# Side-chain substitutions in a minibinder against a Streptomyces helicase-associated domain-containing protein

Target sequence: MPLPPEQEAHAKPSKAASGAFERGIAALAQYKARTGSATAPRGHVEQLEDGAEVKLGVFLSNTKTRHAKLTAARRKVLVELGVDWA

Starting binder sequence: SYSRTLRVRLRDGSYIYVIIFYEFDGMRVFFIDENGNELDHVFVAKEKDLIEQIEDVIEVINEKLEQQ

This is the structural model for those sequences.
Amino acid sequence: MPLPPEQEAHAKPSKAASGAFERGIAALAQYKARTGSATAPRGHVEQLEDGAEVKLGVFLSNTKTRHAKLTAARRKVLVELGVDWA
Amino acid sequence: SYSRTLRVRLRDGSYIYVIIFYEFDGMRVFFIDENGNELDHVFVAKEKDLIEQIEDVIEVINEKLEQQ
């Protein structure tokens, strides 16, 4: 029964080191380059070149529901890839 | 129906609560400040991704604290 780690004062690492958002963006960019669309089925899993499996459909759904909580930089990247919240 | 709660210390020394609700298709995770206000939430489809997703959201929360 793994519990999430206790995370204290973890604001120092750069966003590039965190991985989760960057992998989501990589998956979205790859998907868009292949399909021409920034919209994927909710259950879609995109496999990156390094073998990582990204649940892109969940990533997009979370991004839509969380859009007001994202940093401005994250929202800009998503808009540039064609994600539409409005 | 089933839930777990973690207490996480933020960079400014305050605490938040991370509440994990297990649903039939994954986990819904809420991030609550010490006053009970929702700071964020995320849905996680697979248990193997749970820790990474929680860490990502906490990173955003900490970064917003640095902008005050």

The target was a Streptomyces helicase-associated domain-containing protein, possibly one domain of it. The site was largely helical and rich in basic residues. Strand 4 of the 68-residue binder ran along target Asn62, Arg66 and Lys69, while helix 1 reached target Ala20, Arg23 and Arg74. A binder loop met target Lys55, and strand 1 lay against the target's N-terminal segment.

All structures and effects were computed, by prediction and evaluation of the interface, rather than measured. Each mutant was made from, and compared with, the best design so far, termed the incumbent.

## 1. Glutamate in place of Asp40, glutamine in place of Asn62

The predicted verdict on this double mutant was an impaired binder. Asp40, on strand 4, had formed a salt bridge with target Arg66 and rested against target Lys69, whereas the binder's Asn62, on helix 1, only grazed target Ala9. The mutant could not be placed reliably. A longer acid may have suited the salt bridge poorly, but neither substitution was tested alone.

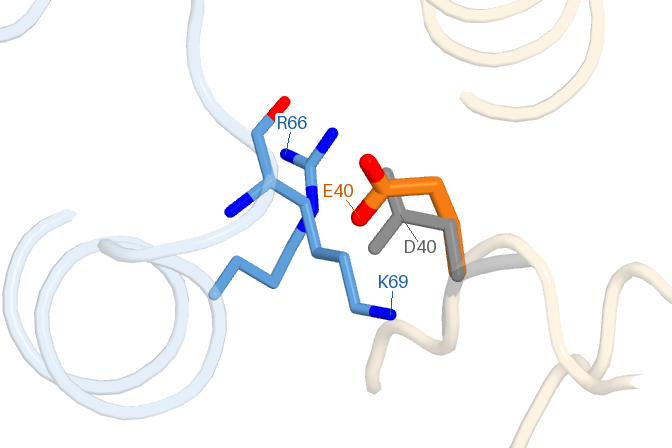
Glutamate (orange) in place of Asp40 (gray), overlaid on the incumbent's pose, with target Arg66 and Lys69 (blue). Here and below, any dashes link polar atoms that lie close in one sampled model; the description keeps to bonds found in a majority of the models.

## 2. Glutamate in place of Ile51

Checked in silico, this substitution looked like a downgrade. Ile51, on helix 1, had lightly touched target Pro4 and Pro5, and the mutant had no dependable binding mode. Such marginal contacts did not readily explain the loss.

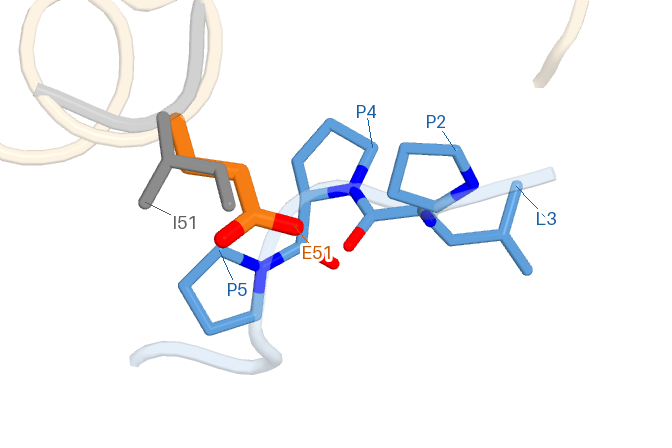
Glutamate in place of Ile51, overlaid on the incumbent's pose, with target Pro2, Leu3, Pro4 and Pro5.

## 3. Arginine in place of Ile51, leucine in place of Glu63

Computed against the incumbent, the outcome of this pair was negative for binding. Both helix 1 residues had been peripheral, Ile51 brushing target Pro4 and Pro5, and Glu63 target Thr71. No convincing complex emerged. Added net positive charge may have been unwelcome at a basic site, although the two effects could not be separated.

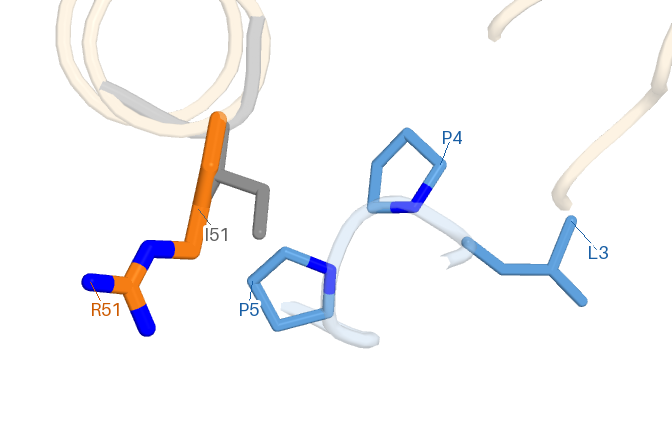
Arginine in place of Ile51, overlaid on the incumbent's pose, with target Leu3, Pro4 and Pro5.

## 4. Aspartate in place of Glu63

This substitution was predicted to weaken binding to the target. It preserved the charge, yet the binder's placement became uncertain. The faint contact between Glu63 and target Thr71 offered little explanation; aspartate's lower helix propensity may instead have unsettled helix 1.

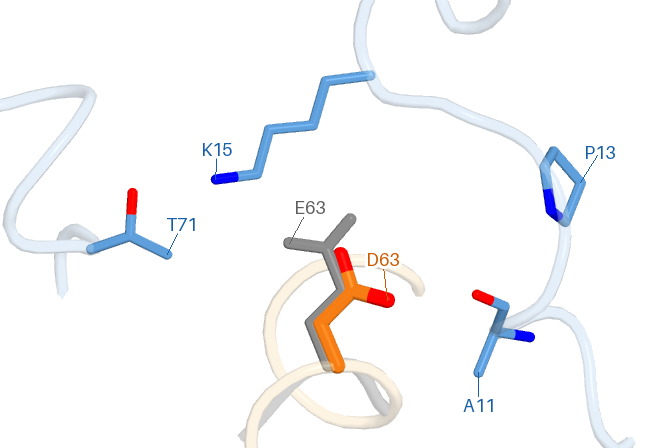
Aspartate in place of Glu63, overlaid on the incumbent's pose, with target Ala11, Pro13, Lys15 and Thr71.

## 5. Asparagine in place of Arg9

In modelled binding, this mutant was inferior to the incumbent. Arg9, on strand 1, had only skimmed target Gln7, Glu8 and Ala9, and asparagine gave no trustworthy pose. Lost reach or charge near the target glutamate was a possible cause. The starting design remained the incumbent.

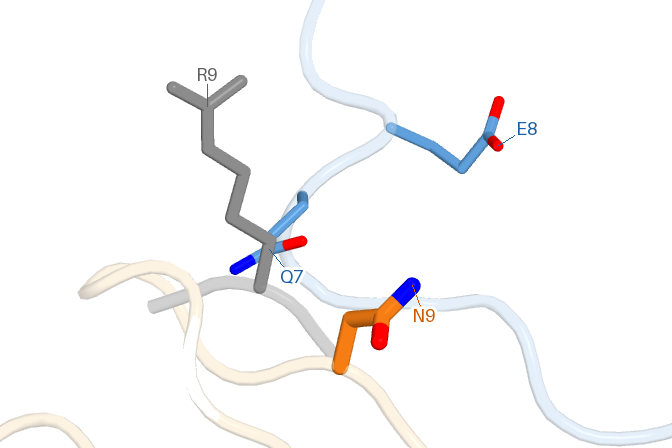
Asparagine in place of Arg9, with target Gln7 and Glu8.

## 6. Phenylalanine in place of Glu38

The computed verdict on this mutant was an improved binder. Glu38, in the loop before strand 4, had scarcely reached target Lys69, whereas phenylalanine packed against it, and the binder's pose shifted. Lysine carries its charge on a long hydrocarbon chain, and covering that chain with a ring was apparently worth more than a loosely placed opposite charge. Phe38 was carried forward.

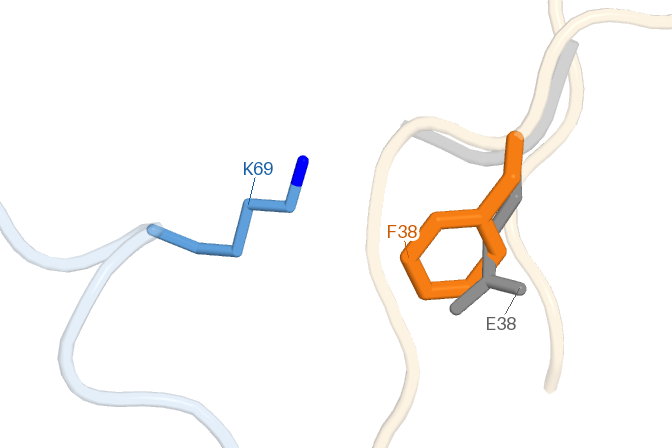
Phenylalanine in place of Glu38, with target Lys69.

## 7. Arginine in place of His41

Examined in silico, this substitution looked like a large downgrade. His41, on strand 4, had lain against target Thr65 and made a backbone hydrogen bond to target Arg66. With arginine, no reliable pose was found, plausibly because a long cationic side chain was poorly tolerated so near a target arginine.

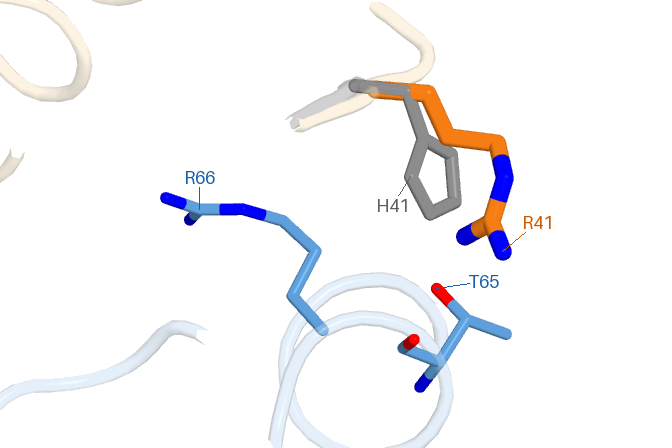
Arginine in place of His41, overlaid on the incumbent's pose, with target Thr65 and Arg66.

## 8. Leucine in place of Lys46

Relative to the incumbent, the computed outcome was strongly negative for binding. Lys46, in the loop after strand 4, had packed against target Lys55 despite their like charges. Leucine removed that repulsion, yet the mutant could not be positioned with confidence. A bulky hydrophobic residue may have been ill suited to this loop and its polar surroundings.

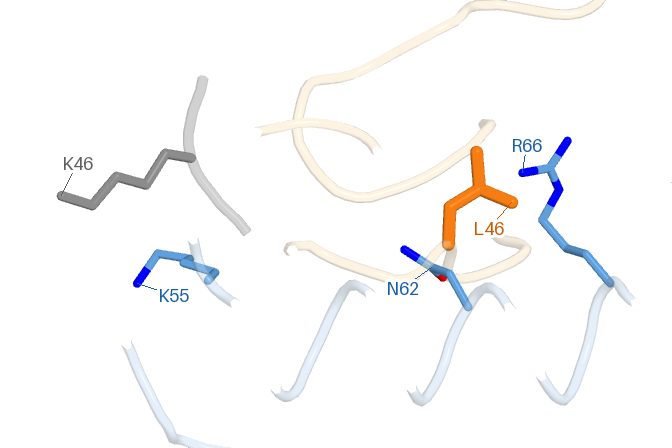
Leucine in place of Lys46, overlaid on the incumbent's pose, with target Lys55, Asn62 and Arg66.

## 9. Arginine in place of His41, isoleucine in place of Val42

Together these substitutions were predicted to weaken binding greatly. On strand 4, His41 had engaged target Thr65 and Arg66, and Val42 had nestled against target Asn62 and Arg66. The mutant lacked a credible binding mode. Since Arg41 alone had already caused a large loss, the result said little about isoleucine.

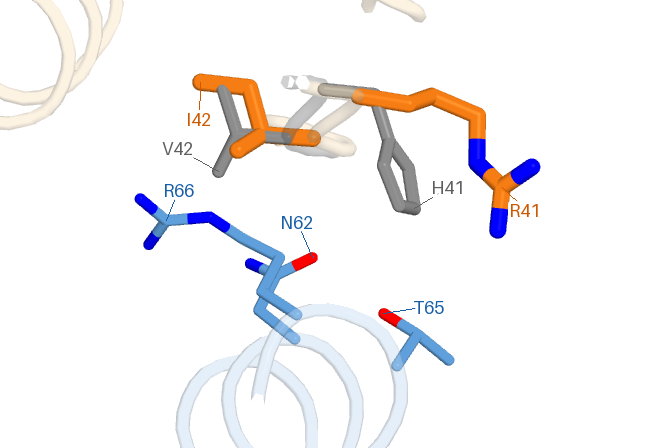
Arginine and isoleucine in place of His41 and Val42, overlaid on the incumbent's pose, with target Asn62, Thr65 and Arg66.

## 10. Phenylalanine in place of Leu39

In expected binding, this mutant was far inferior to the incumbent. Leu39, on strand 4, had made a backbone hydrogen bond to target Lys69, and phenylalanine left the complex poorly defined. Because that bond involved the main chain, the ring presumably acted indirectly, perhaps by disturbing how the strand was seated.

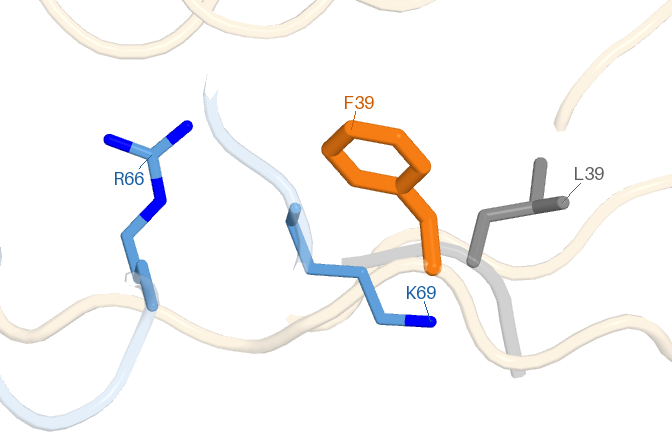
Phenylalanine in place of Leu39, overlaid on the incumbent's pose, with target Arg66 and Lys69.

## 11. Serine in place of Lys46

The prediction for this mutant was an improved binder. Lysine had pressed a like charge against target Lys55; serine hardly touched that residue, which gained a salt bridge with binder Asp49 on helix 1. Charge removal alone could not account for the gain, given the result with leucine. A small polar loop residue probably both relieved the repulsion and left room for the new pairing. Ser46 was retained.

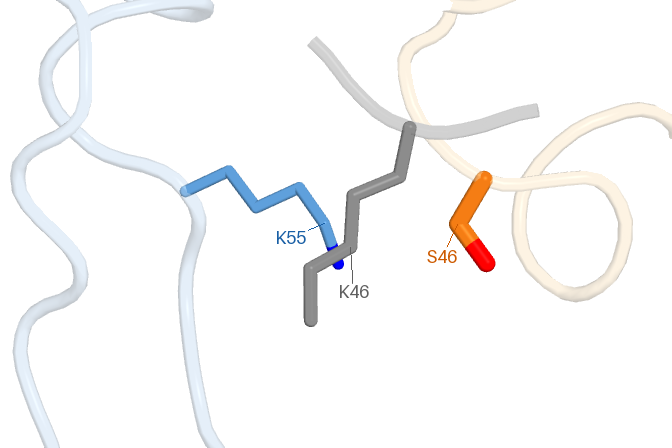
Serine in place of Lys46, with target Lys55.

## 12. Glutamate in place of Leu39

In silico, this substitution appeared to be a severe downgrade. The backbone hydrogen bond from position 39 to target Lys69 survived, but neighbouring Phe38 no longer packed against that lysine. With both an aromatic and an acidic replacement faring badly, leucine's aliphatic shape seemed to help organise this end of strand 4.

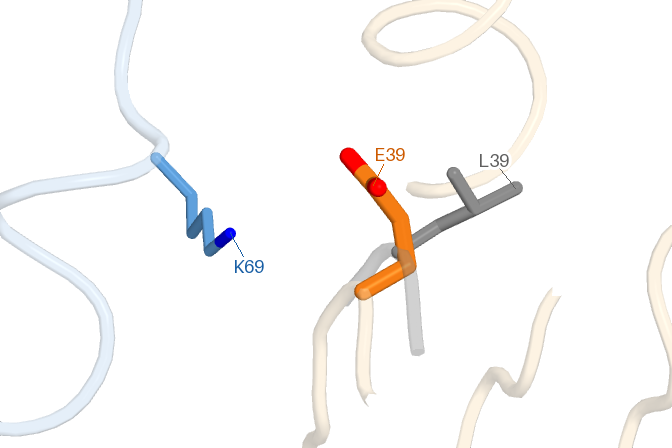
Glutamate in place of Leu39, with target Lys69.

## 13. Glutamate in place of Phe38

Computed against the incumbent, this reversion was negative for binding. The loop's packing against target Lys69 dwindled to a glancing contact. This supported the inference that the ring served better than an acid here, now with Ser46 also present, and Phe38 stayed.

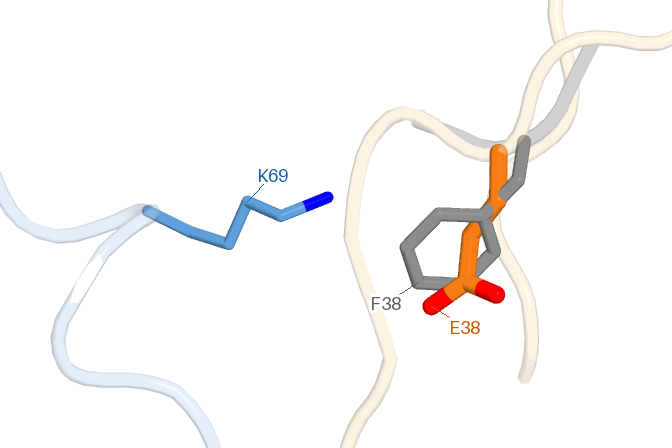
Glutamate in place of Phe38, with target Lys69.

## 14. Glutamate in place of Ile51

This substitution was predicted to strengthen binding to the target. Neither residue kept a consistent contact with the target from this helix 1 position, so contacts did not explain the gain. The same substitution had been unfavourable in the starting design, where Ile51 lay near the target's N-terminal prolines. Without that neighbourhood, added negative charge may have helped at longer range. Glu51 joined the incumbent.

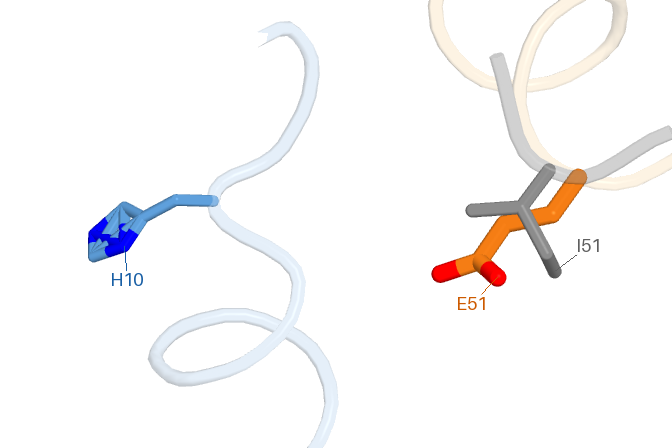
Glutamate in place of Ile51, with target His10.

## 15. Glutamate in place of Asp40, alanine in place of Asp49

The modelled verdict on this pair was a greatly impaired binder. Asp40, on strand 4, had paired with target Arg66 and leaned on target Lys69, while Asp49, on helix 1, had paired with target Lys55. No secure pose remained. Alanine could not form a salt bridge, and glutamate may have misplaced its carboxylate, but their shares of the loss were unresolved.

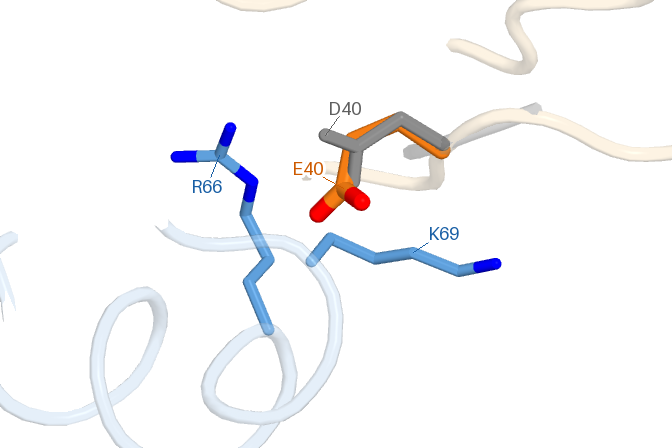
Glutamate in place of Asp40, overlaid on the incumbent's pose, with target Arg66 and Lys69.

## 16. Lysine in place of Val42

Checked computationally, this mutant looked like a major downgrade. Val42 had fitted against target Asn62 and Arg66, and with lysine the binder could not be placed reliably. Exchanging a compact, strand-favouring residue for a flexible cation probably cost packing on strand 4 and introduced repulsion from the target arginine.

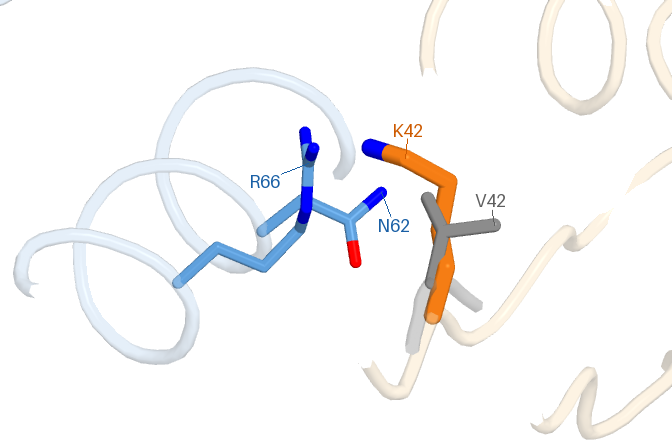
Lysine in place of Val42, overlaid on the incumbent's pose, with target Asn62 and Arg66.

## 17. Glutamine in place of His41, aspartate in place of Lys48

Against the incumbent, the computed outcome of this pair was positive for binding. The pose shifted, but on strand 4 glutamine preserved histidine's contact with target Thr65 and its backbone hydrogen bond to target Arg66. On helix 1, Lys48 had held a positive charge near target Lys55, whereas aspartate made no persistent contact. Relief of that repulsion was a plausible contribution, although neither substitution was isolated. Both were kept.

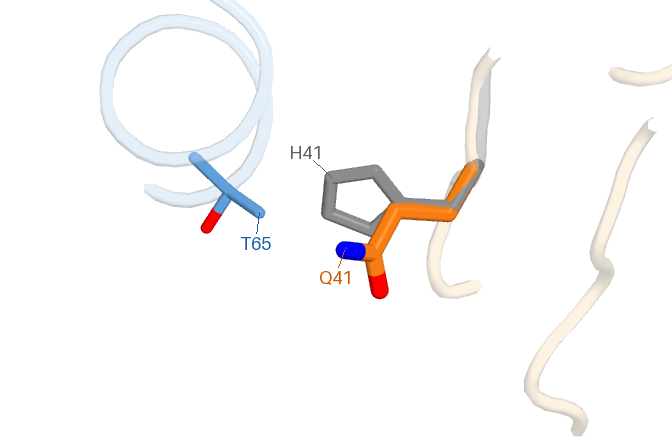
Glutamine in place of His41, with the previous binder overlaid on the new pose beside target Thr65.

## The final design and the preferences of the target

Mutant 17 was the best design overall, with a confidently modelled interface and predicted binding far better than that of the start. It differed from the start by Phe38, Gln41, Ser46, Asp48 and Glu51.

Final binder sequence: SYSRTLRVRLRDGSYIYVIIFYEFDGMRVFFIDENGNFLDQVFVASEDDLEEQIEDVIEVINEKLEQQ

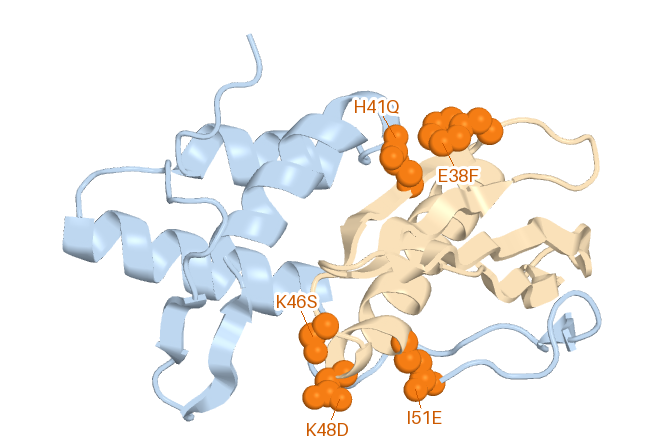
The final complex, with the target in pale blue, the binder in pale orange and side chains differing from the start as orange spheres.

The predictions favoured an interface centred on binder strand 4 and the residue preceding it: an aromatic ring at 38 against target Lys69, leucine at 39, aspartate at 40 paired with target Arg66, glutamine or histidine at 41 against target Thr65, and compact valine at 42 against target Asn62 and Arg66. Backbone hydrogen bonds joined binder Gln41 and Phe43 to target Arg66 and Asn62, respectively.

Around this strand, they favoured acids facing the target's basic residues. Binder Asp49 paired with target Lys55, which also met binder Ala45, while small, polar serine did best at position 46. Binder Glu52 and Asp56 lay against target Ala20 and bridged to target Arg23 and Arg74, respectively, and binder Lys64 hydrogen-bonded to the backbone of target Lys69, although these three binder positions were never varied. Glutamate at 51 was favoured only in the later background containing Phe38 and Ser46.

The predictions disfavoured positive charge at binder positions 41, 42 and 46, and possibly 48, as well as leucine at 46 and phenylalanine at 39. Nor did they reward acids indiscriminately: at positions 38 and 39, beside target Lys69, a well-fitting hydrophobic side chain was preferred to glutamate.